The site on cytochrome B562 from Pasteurellaceae posed a problem of mixed chemistry. Its helices presented methionines, leucines and aromatic rings alongside arginines and lysines, so a binder had to cover greasy surface without stranding charged groups. All the structures and binding changes here were computed from modelled interfaces, and none was measured.

The target sequence, possibly one domain of the protein, was: MKKLFTFIAVAITAISTFASSKESINLRDEMIIMAQRLNLANRADSVEEFQNSVAKFIDAAEKSKATVPPKWNGDTSQFSGYQQGLQKVIDIATEASELAKQNKLNEAKEKLIELPELRKMYHKLYK

The starting design, a 65-residue minibinder, was: SEDETEEEKERKQEELDRYREIVLELLDRGEYDEVERIIDEARERIGEEWVMELENLFLLYSLAQ

Folding the sequences together gives this model.
């Protein structure tokens, strides 16, 4: 009984502490999640699978949009442009989700193909 | 989408996993010209459909520059 109580208490405390810490945004991890969820959406075999992947992508994107990149070391001069870029990505995913809600899965996937083209636009403008 | 065998999908997934780790290291260091080269190499080896994840990862990192 004593060992069982100790084990349960430690496990619960550790899990709660980790959950609290993990609510802090790690931008690198969120961007990995975003890219993986877009891949899963593009490969989805059903509207349900597509919608689940896009919902998790948008959740990660909203968290990322609210996070000043740590790499900037507190310089927020580019934050508005960063947020606008992420909002455009979210808008494209939202449009794809709306198409999927109408059972237009192929059109929804075609909408997501716009994202790689967006990178080429940003790269060209930045250089 | 492509009618790939399950064995072929497994091989390409393993290669994608390796390329993702390389791309993440390069992105963390800001080596963006090298990221482009690695994605081009991956495209030749596993195809456009499979590298789309890497291109999207690069997009997302580029926004945070």
């Amino acid at each position: 009984m004593k060992k069982l109580f100790t084990f349960i208490a430690v496990a619960i405390t550790a899990i709660s502490t980790f959950a609290s810490s993990k609510e802090s945004i790690n931008l690198r991890d969120e961007m990995i999640i975003m890219a993986q969820r877009l891949n899963l959406a593009n490969r989805a075999d059903s509207v349900e699978e597509f919608q689940n992947s896009v919902a998790k992508f948008i959740d990660a994107a909203e968290k990322s949009k609210a996070t000043v990149p740590p790499k900037w070391n507190g310089d927020t001069s580019q934050f508005s442009g960063y947020q606008q870029g992420l909002q455009k990505v979210i808008d494209i995913a939202t449009e794809a989700s709306e198409l999927a809600k109408q059972n237009k899965l192929n059109e929804a996937k075609e909408k997501l193909i716009e994202l790689p083209e967006l990178r080429k636009m940003y790269h060209k403008l930045y250089k | 989408s492509e009618d790939e065998t399950e064995e072929e999908k497994e091989r390409k997934q393993e290669e994608l996993d390796r390329y993702r780790e390389i791309v993440l290291e390069l992105l963390d260091r800001g080596e963006y010209d090298e990221v482009e080269r690695i994605i081009d190499e991956a495209r030749e080896r596993i195809g456009e459909e499979w590298v789309m994840e890497l291109e999207n990862l690069f997009l997302l990192y580029s926004l945070a520059q």

The binder made most of its contacts through its third helix. Each variant was built on the best design so far, its parent. Throughout, substituted residues belong to the binder, and the partners they touched belong to the target.

The first variant combined Gln13→Met, Asp28→Ser, Phe58→Tyr and Ala64→Leu. Asp28 had formed a salt bridge with the target's Arg28, and Ala64 had rested against Pro69 and Tyr82. The set was predicted to diminish binding sharply. Leu64 reached Met31, but serine lost the salt bridge, which probably contributed.

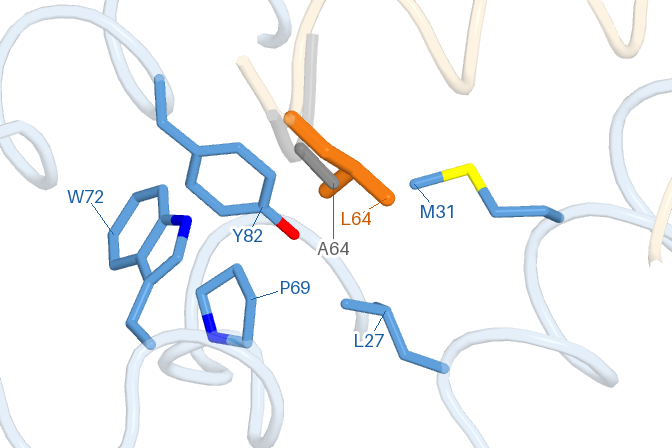
Ala64→Leu near the target's Met31, Pro69 and Tyr82, with the old side chain gray, the new one orange and target residues blue. These views use one predicted model apiece and draw its polar contacts as dashes; the discussion ignores those that don't recur across predictions.

Next came Leu24→His, Glu53→Thr, Leu57→Ile and Ala64→Lys. Both leucines had touched Ile32, and Glu53 had hydrogen-bonded to Asn39. The predicted loss was large. No reliable binding arrangement emerged, so contacts could not explain it.

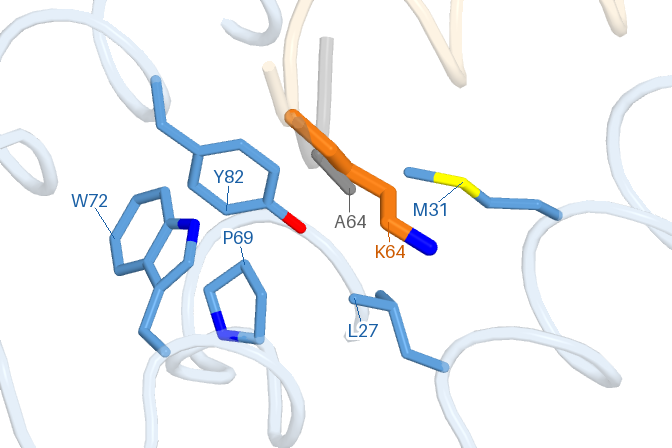
Ala64→Lys beside the target's Pro69, Trp72 and Tyr82.

Leu24→Gln, Asp28→Gln, Glu53→Asn and Gln65→Ser altered both partners of the target's Arg28, along with hydrogen bonds to Asn39 and Lys71. This was predicted to be severely damaging. Placement was again uncertain; losing a greasy contact and two charges may have been too much.

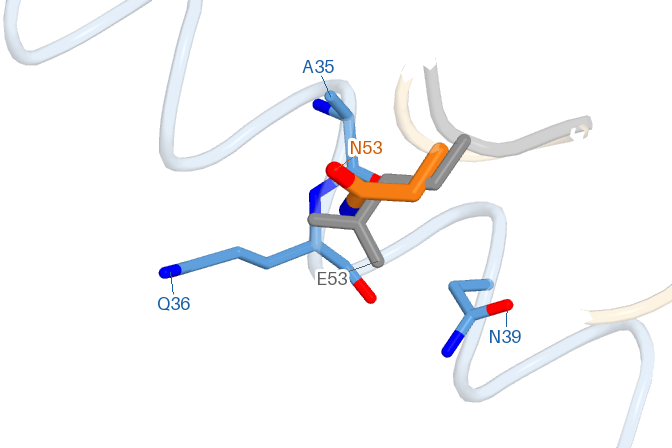
Glu53→Asn near the target's Ala35, Gln36 and Asn39.

Another variant joined Leu24→Val and Glu53→Ala with Tyr61→Phe and Leu63→Glu. Tyr61 had lain against Met31, and Leu63 against Gly85 and Leu86. Predicted binding fell steeply, and the binder found no convincing position. A carboxylate would plausibly be costly on Leu63's nonpolar patch.

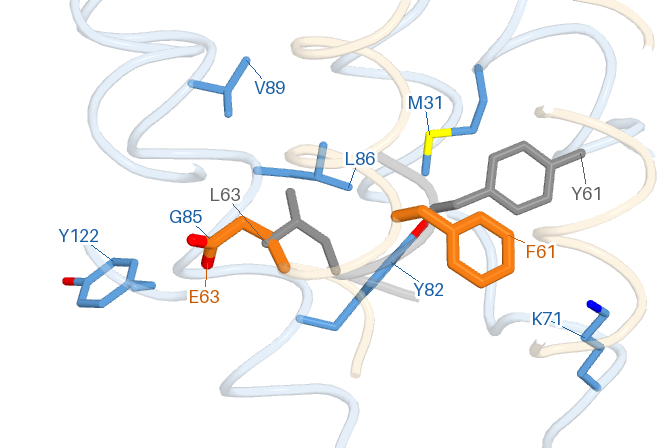
Leu63→Glu and Tyr61→Phe with the target's Met31, Gly85 and Leu86.

Gly30→Glu and Glu49→Val replaced residues without steady contacts, while Asn56→Trp replaced one that touched only Leu38. The trio was predicted to boost binding and became the parent. Glu30 paired with Lys71, and Val49 met Arg43. Trp56 spread across Ala35, Leu38, Asn39, Asn42, Leu112 and Leu115, and hydrogen-bonded to the backbone of Leu112. The broad indole probably filled space that asparagine left open, though all three substitutions added contacts.

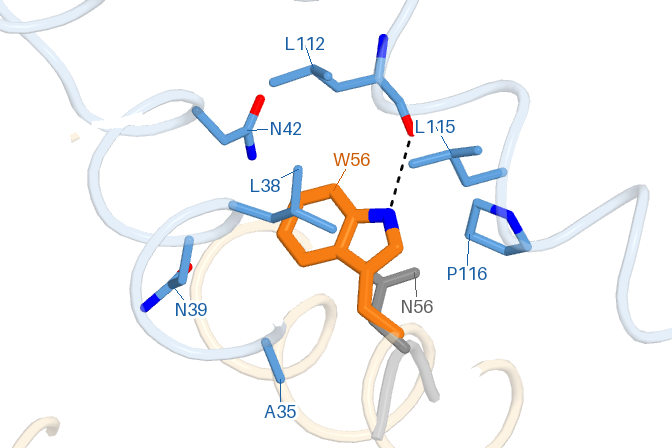
Asn56→Trp among the target's Leu38, Asn42, Leu112 and Leu115.

Leu57→Trp, Leu60→Arg and Ala64→Met enlarged three residues facing the target, with Leu60 having covered Met31, Met34 and Ala35. The result was a predicted loss. The binder shifted, Arg60 retained only Met31, and the binder's Leu24 and Asp28 lost their grip on Arg28. Charge probably suited Leu60's greasy surroundings poorly.

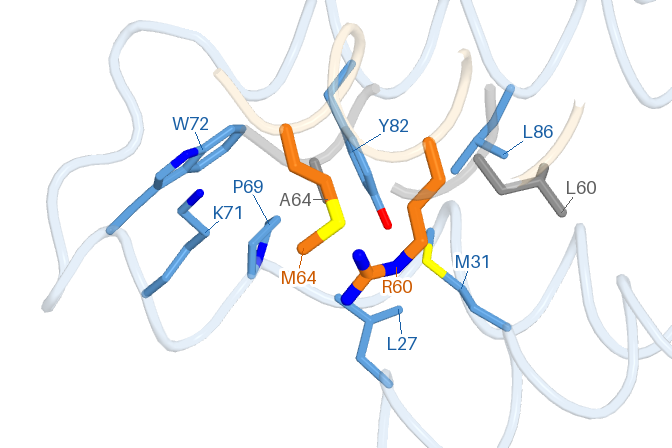
Ala64→Met and Leu60→Arg near the target's Met31, Pro69 and Tyr82.

Arg20→Leu, Asp28→Glu, Glu30→Asp and Leu60→Tyr changed a marginal contact, two salt bridges and that same leucine. They were predicted to diminish binding greatly. Both bridges survived, but Tyr60 left Met34 and Ala35 and hydrogen-bonded to the target's Ser64. Its hydroxyl may have drawn the ring out of place.

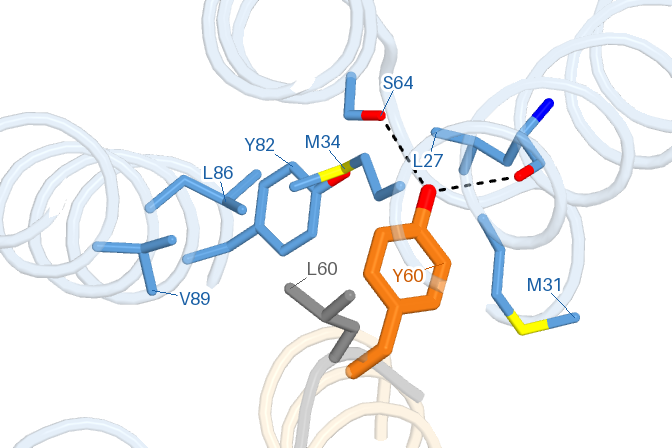
Leu60→Tyr with the target's Met31, Met34 and Ser64.

In Leu24→Gly, Glu36→Asp and Leu59→Phe, the old residues had touched Arg28 and Ile32, bridged to Arg119, and lain along Leu115, Leu118 and Arg119, respectively. A large loss was predicted. Glycine made no lasting contact, Asp36 switched to Lys127, and Phe59 traded Leu115 for Val89, suggesting a disturbed fit.

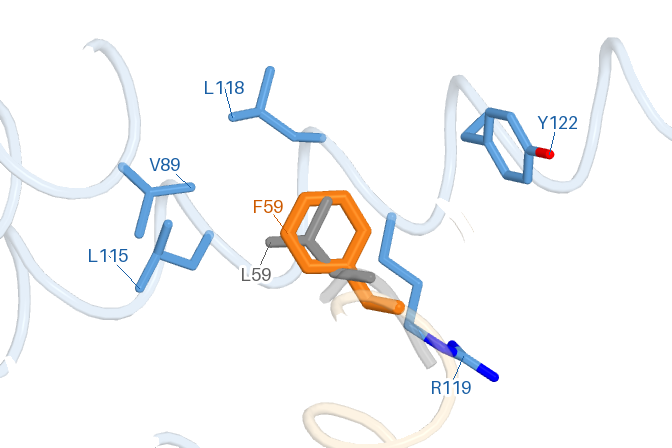
Leu59→Phe near the target's Val89, Leu115, Leu118 and Arg119.

Leu59→Phe returned with only Arg20→His, where arginine had brushed Ile32 and Gln36. The pair was predicted to be highly damaging. His20 remained peripheral, while Phe59 left both target leucines and the binder's Glu55 lost a salt bridge to Arg119. The ring may have been too bulky here.

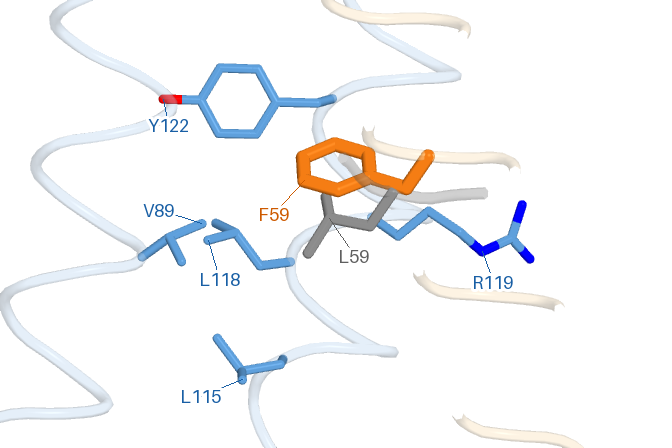
Leu59→Phe with the target's Val89, Arg119 and Tyr122.

Met52→Phe, Glu53→Asp, Leu60→Thr and Gln65→Leu changed residues touching Pro116, Asn39, Met34 and Lys71, respectively. Predicted binding dropped heavily, with no dependable complex to inspect. Shortening the side chains at 53 and 60 may have left gaps around the target's Ala35.

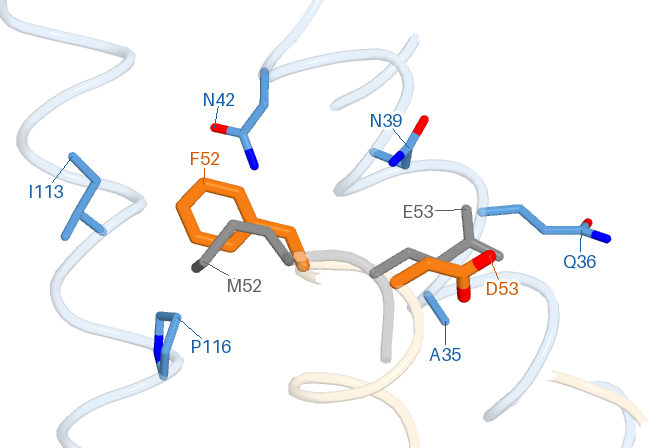
Met52→Phe and Glu53→Asp near the target's Ala35, Asn39 and Pro116.

Glu30→Leu, Tyr32→Ile and Leu60→Gln replaced the partner of Lys71, a ring grazing His123, and the leucine beside Met31 and Met34. The predicted loss was severe, and the binder's location unresolved. Removing a charge pair while putting an amide among methionines offered a plausible explanation.

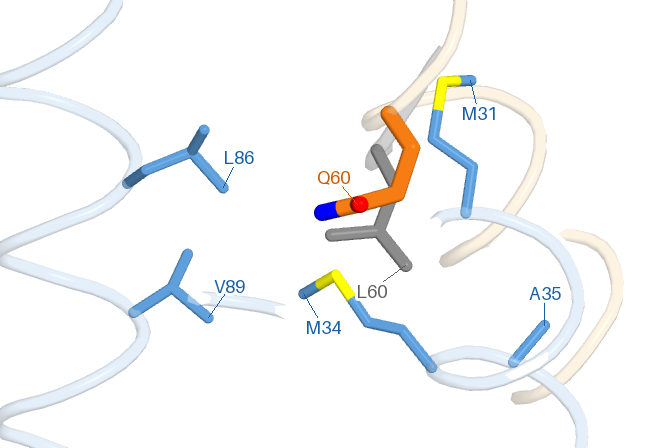
Leu60→Gln beside the target's Met31, Met34 and Ala35.

Trp50→Phe and Tyr61→Phe trimmed two aromatics. Trp50 had leaned on Arg43, and in this parent Tyr61 hydrogen-bonded to Arg28. The pair was predicted to be advantageous and was carried forward. Phe50 kept Arg43, while Phe61 settled against Arg28 and Met31. Nonpolar contact may have outweighed an exposed hydrogen bond, although neither substitution was tested alone.

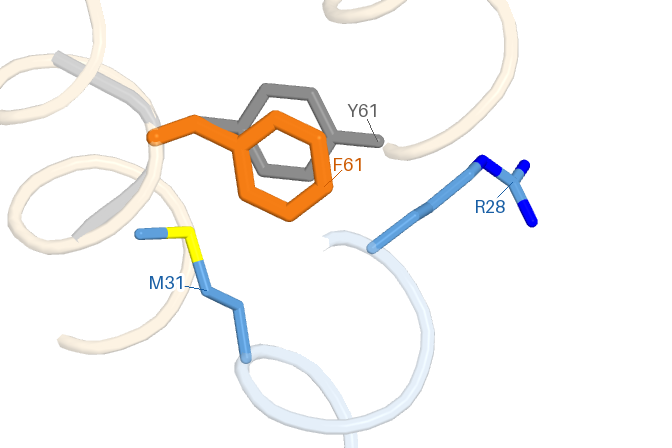
Tyr61→Phe beside the target's Arg28 and Met31.

Arg20→Asn, Leu57→Arg, Ala64→Glu and Gln65→Glu followed. Leu57 had covered Ile32 and Ala35, Ala64 had met Met31, Pro69 and Tyr82, and Gln65 had touched Trp72 and Tyr126. They were predicted to diminish binding drastically. No trustworthy arrangement appeared, perhaps because new charges faced largely nonpolar surfaces.

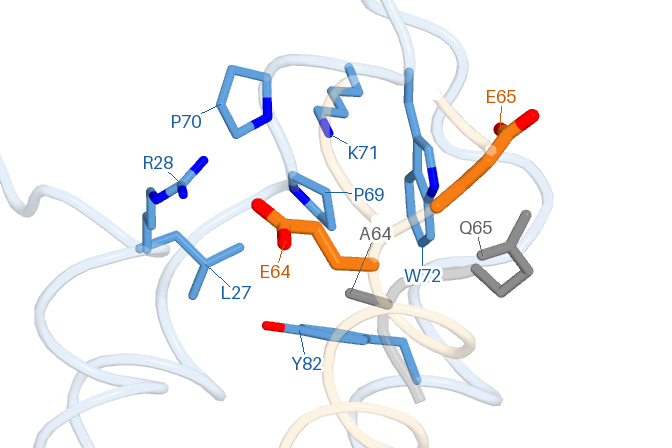
Ala64→Glu and Gln65→Glu near the target's Pro69, Trp72 and Tyr82.

Arg20→His was then paired with Leu63→Val, shortening a residue that spanned Gly85, Leu86 and Tyr122. This brought a large predicted loss. Val63 touched Tyr82 and Leu86 but lost the other two, suggesting insufficient reach. His20 was also in the second Leu59→Phe variant, however, and could have contributed to both losses.

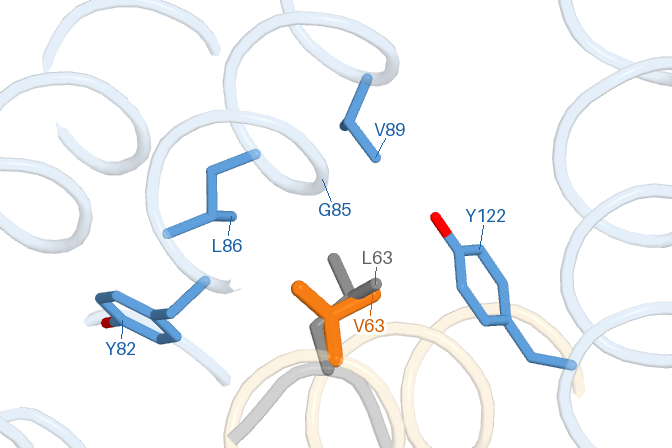
Leu63→Val among the target's Tyr82, Gly85, Leu86 and Tyr122.

Glu55→Pro and Phe58→Arg changed two partners of Arg119, one a salt bridge and the other a ring contact. They were predicted to be very damaging. Neither newcomer did more than graze the target. Proline probably strained the helix, and arginine brought positive charge toward an already basic patch.

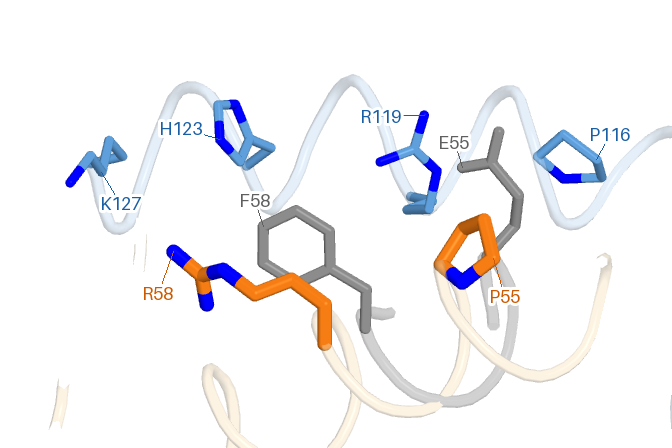
Glu55→Pro and Phe58→Arg near the target's Arg119 and His123.

Leu24→Tyr, Asp28→Asn, Glu53→Asp and Leu59→Ile revisited the contacts with Arg28, Asn39 and Leu115. Predicted binding declined sharply. With no credible placement, the cause stayed open, though every variant altering Glu53 had ended this way.

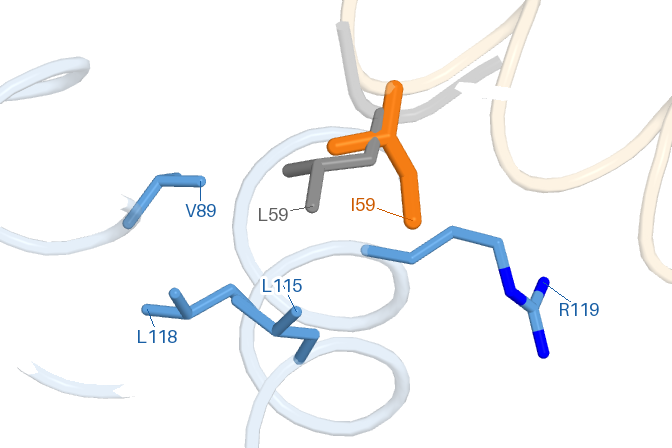
Leu59→Ile beside the target's Leu115, Leu118 and Arg119.

Glu14→Val, Met52→Gln, Leu60→Phe and Leu63→Met came next. Glu14 had no steady partner, Met52 touched Pro116, and the leucines lay against Met31, Met34 and Ala35, and against Gly85, Leu86 and Tyr122. The outcome was a predicted gain, making this the parent. Phe60 kept its predecessor's contacts and added the target's Leu38, Phe57 and Val89, while Met63 also gained Val89. Val14 stayed clear and Gln52 barely engaged. Fuller hydrophobic packing was the likely reason, with Phe60 offering bulk without tyrosine's hydroxyl.

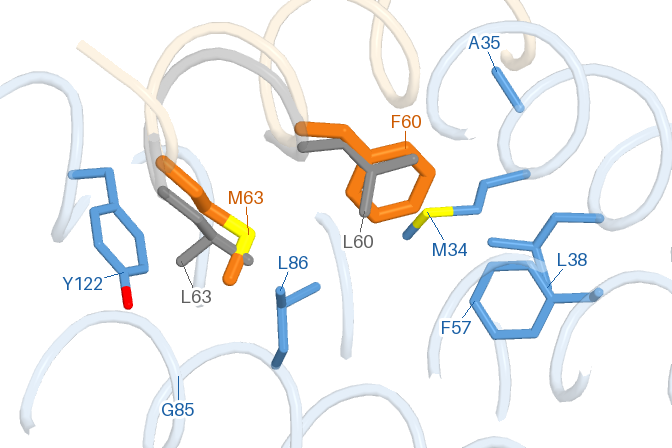
Leu60→Phe and Leu63→Met among the target's Met34, Leu38, Phe57, Leu86 and Tyr122.

Glu36→Met and Leu59→Val replaced a glutamate now only skimming Arg119, His123 and Lys127, and the leucine along Leu115, Leu118 and Arg119. The pair was predicted to be tolerated, with binding essentially unchanged, and the parent stayed. Met36 found Tyr122 and Tyr126, and Val59 met Leu118, Met121 and Tyr122, but Phe60 lost Leu38 and Val89. These changes may have cancelled out.

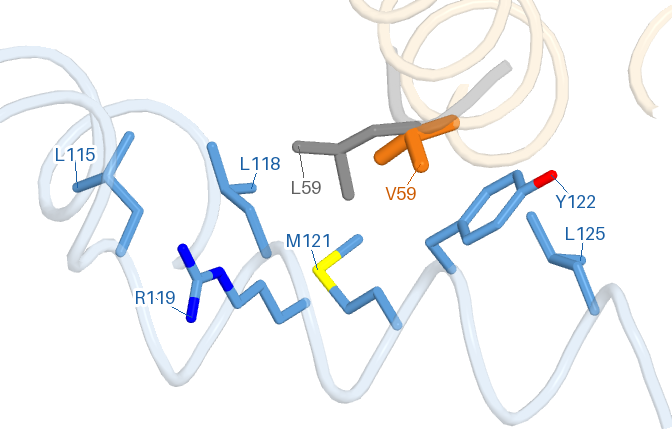
Leu59→Val near the target's Leu118, Met121 and Tyr122.

The best design therefore carried Glu14→Val, Gly30→Glu, Glu49→Val, Trp50→Phe, Met52→Gln, Asn56→Trp, Leu60→Phe, Tyr61→Phe and Leu63→Met. It was predicted to bind far better than the start, through a confidently modelled interface.

Its sequence was: SEDETEEEKERKQVELDRYREIVLELLDREEYDEVERIIDEARERIGEVFVQELEWLFLFFSMAQ

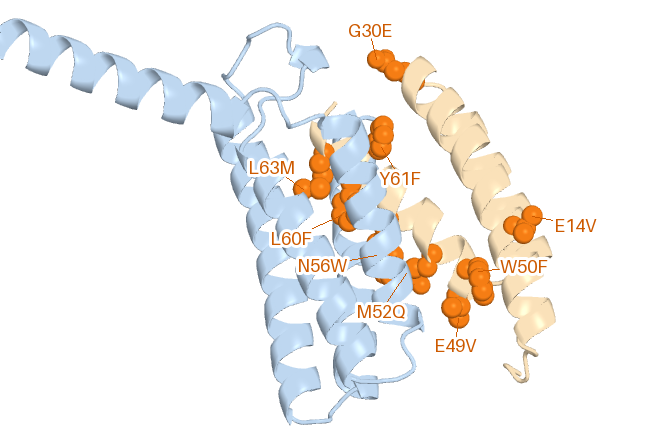
The final complex, with the target pale blue, the binder pale orange and side chains differing from the start as orange spheres.

Taken together, the predictions favored a hydrophobic face on the binder's third helix. That meant tryptophan at 56 against the target's Leu38, Leu112 and Leu115, phenylalanine at 60 against Met31, Met34 and Phe57, and a long, flexible nonpolar chain at 63 over Gly85 and Leu86. Supporting these on the binder were Leu57, Phe61, an aliphatic residue at 59 and a small alanine at 64.

Around that core, the predictions favored keeping the binder's Leu24 and Asp28 against the target's Arg28, Glu30 paired with Lys71, and Glu53 beside Asn39. Because substitutions always came in groups, these preferences remained inferences. The changes to avoid, on this evidence, were polar or charged groups at 60 and 63, charge at 57 or 64, a ring at 59, and proline within the binding helix.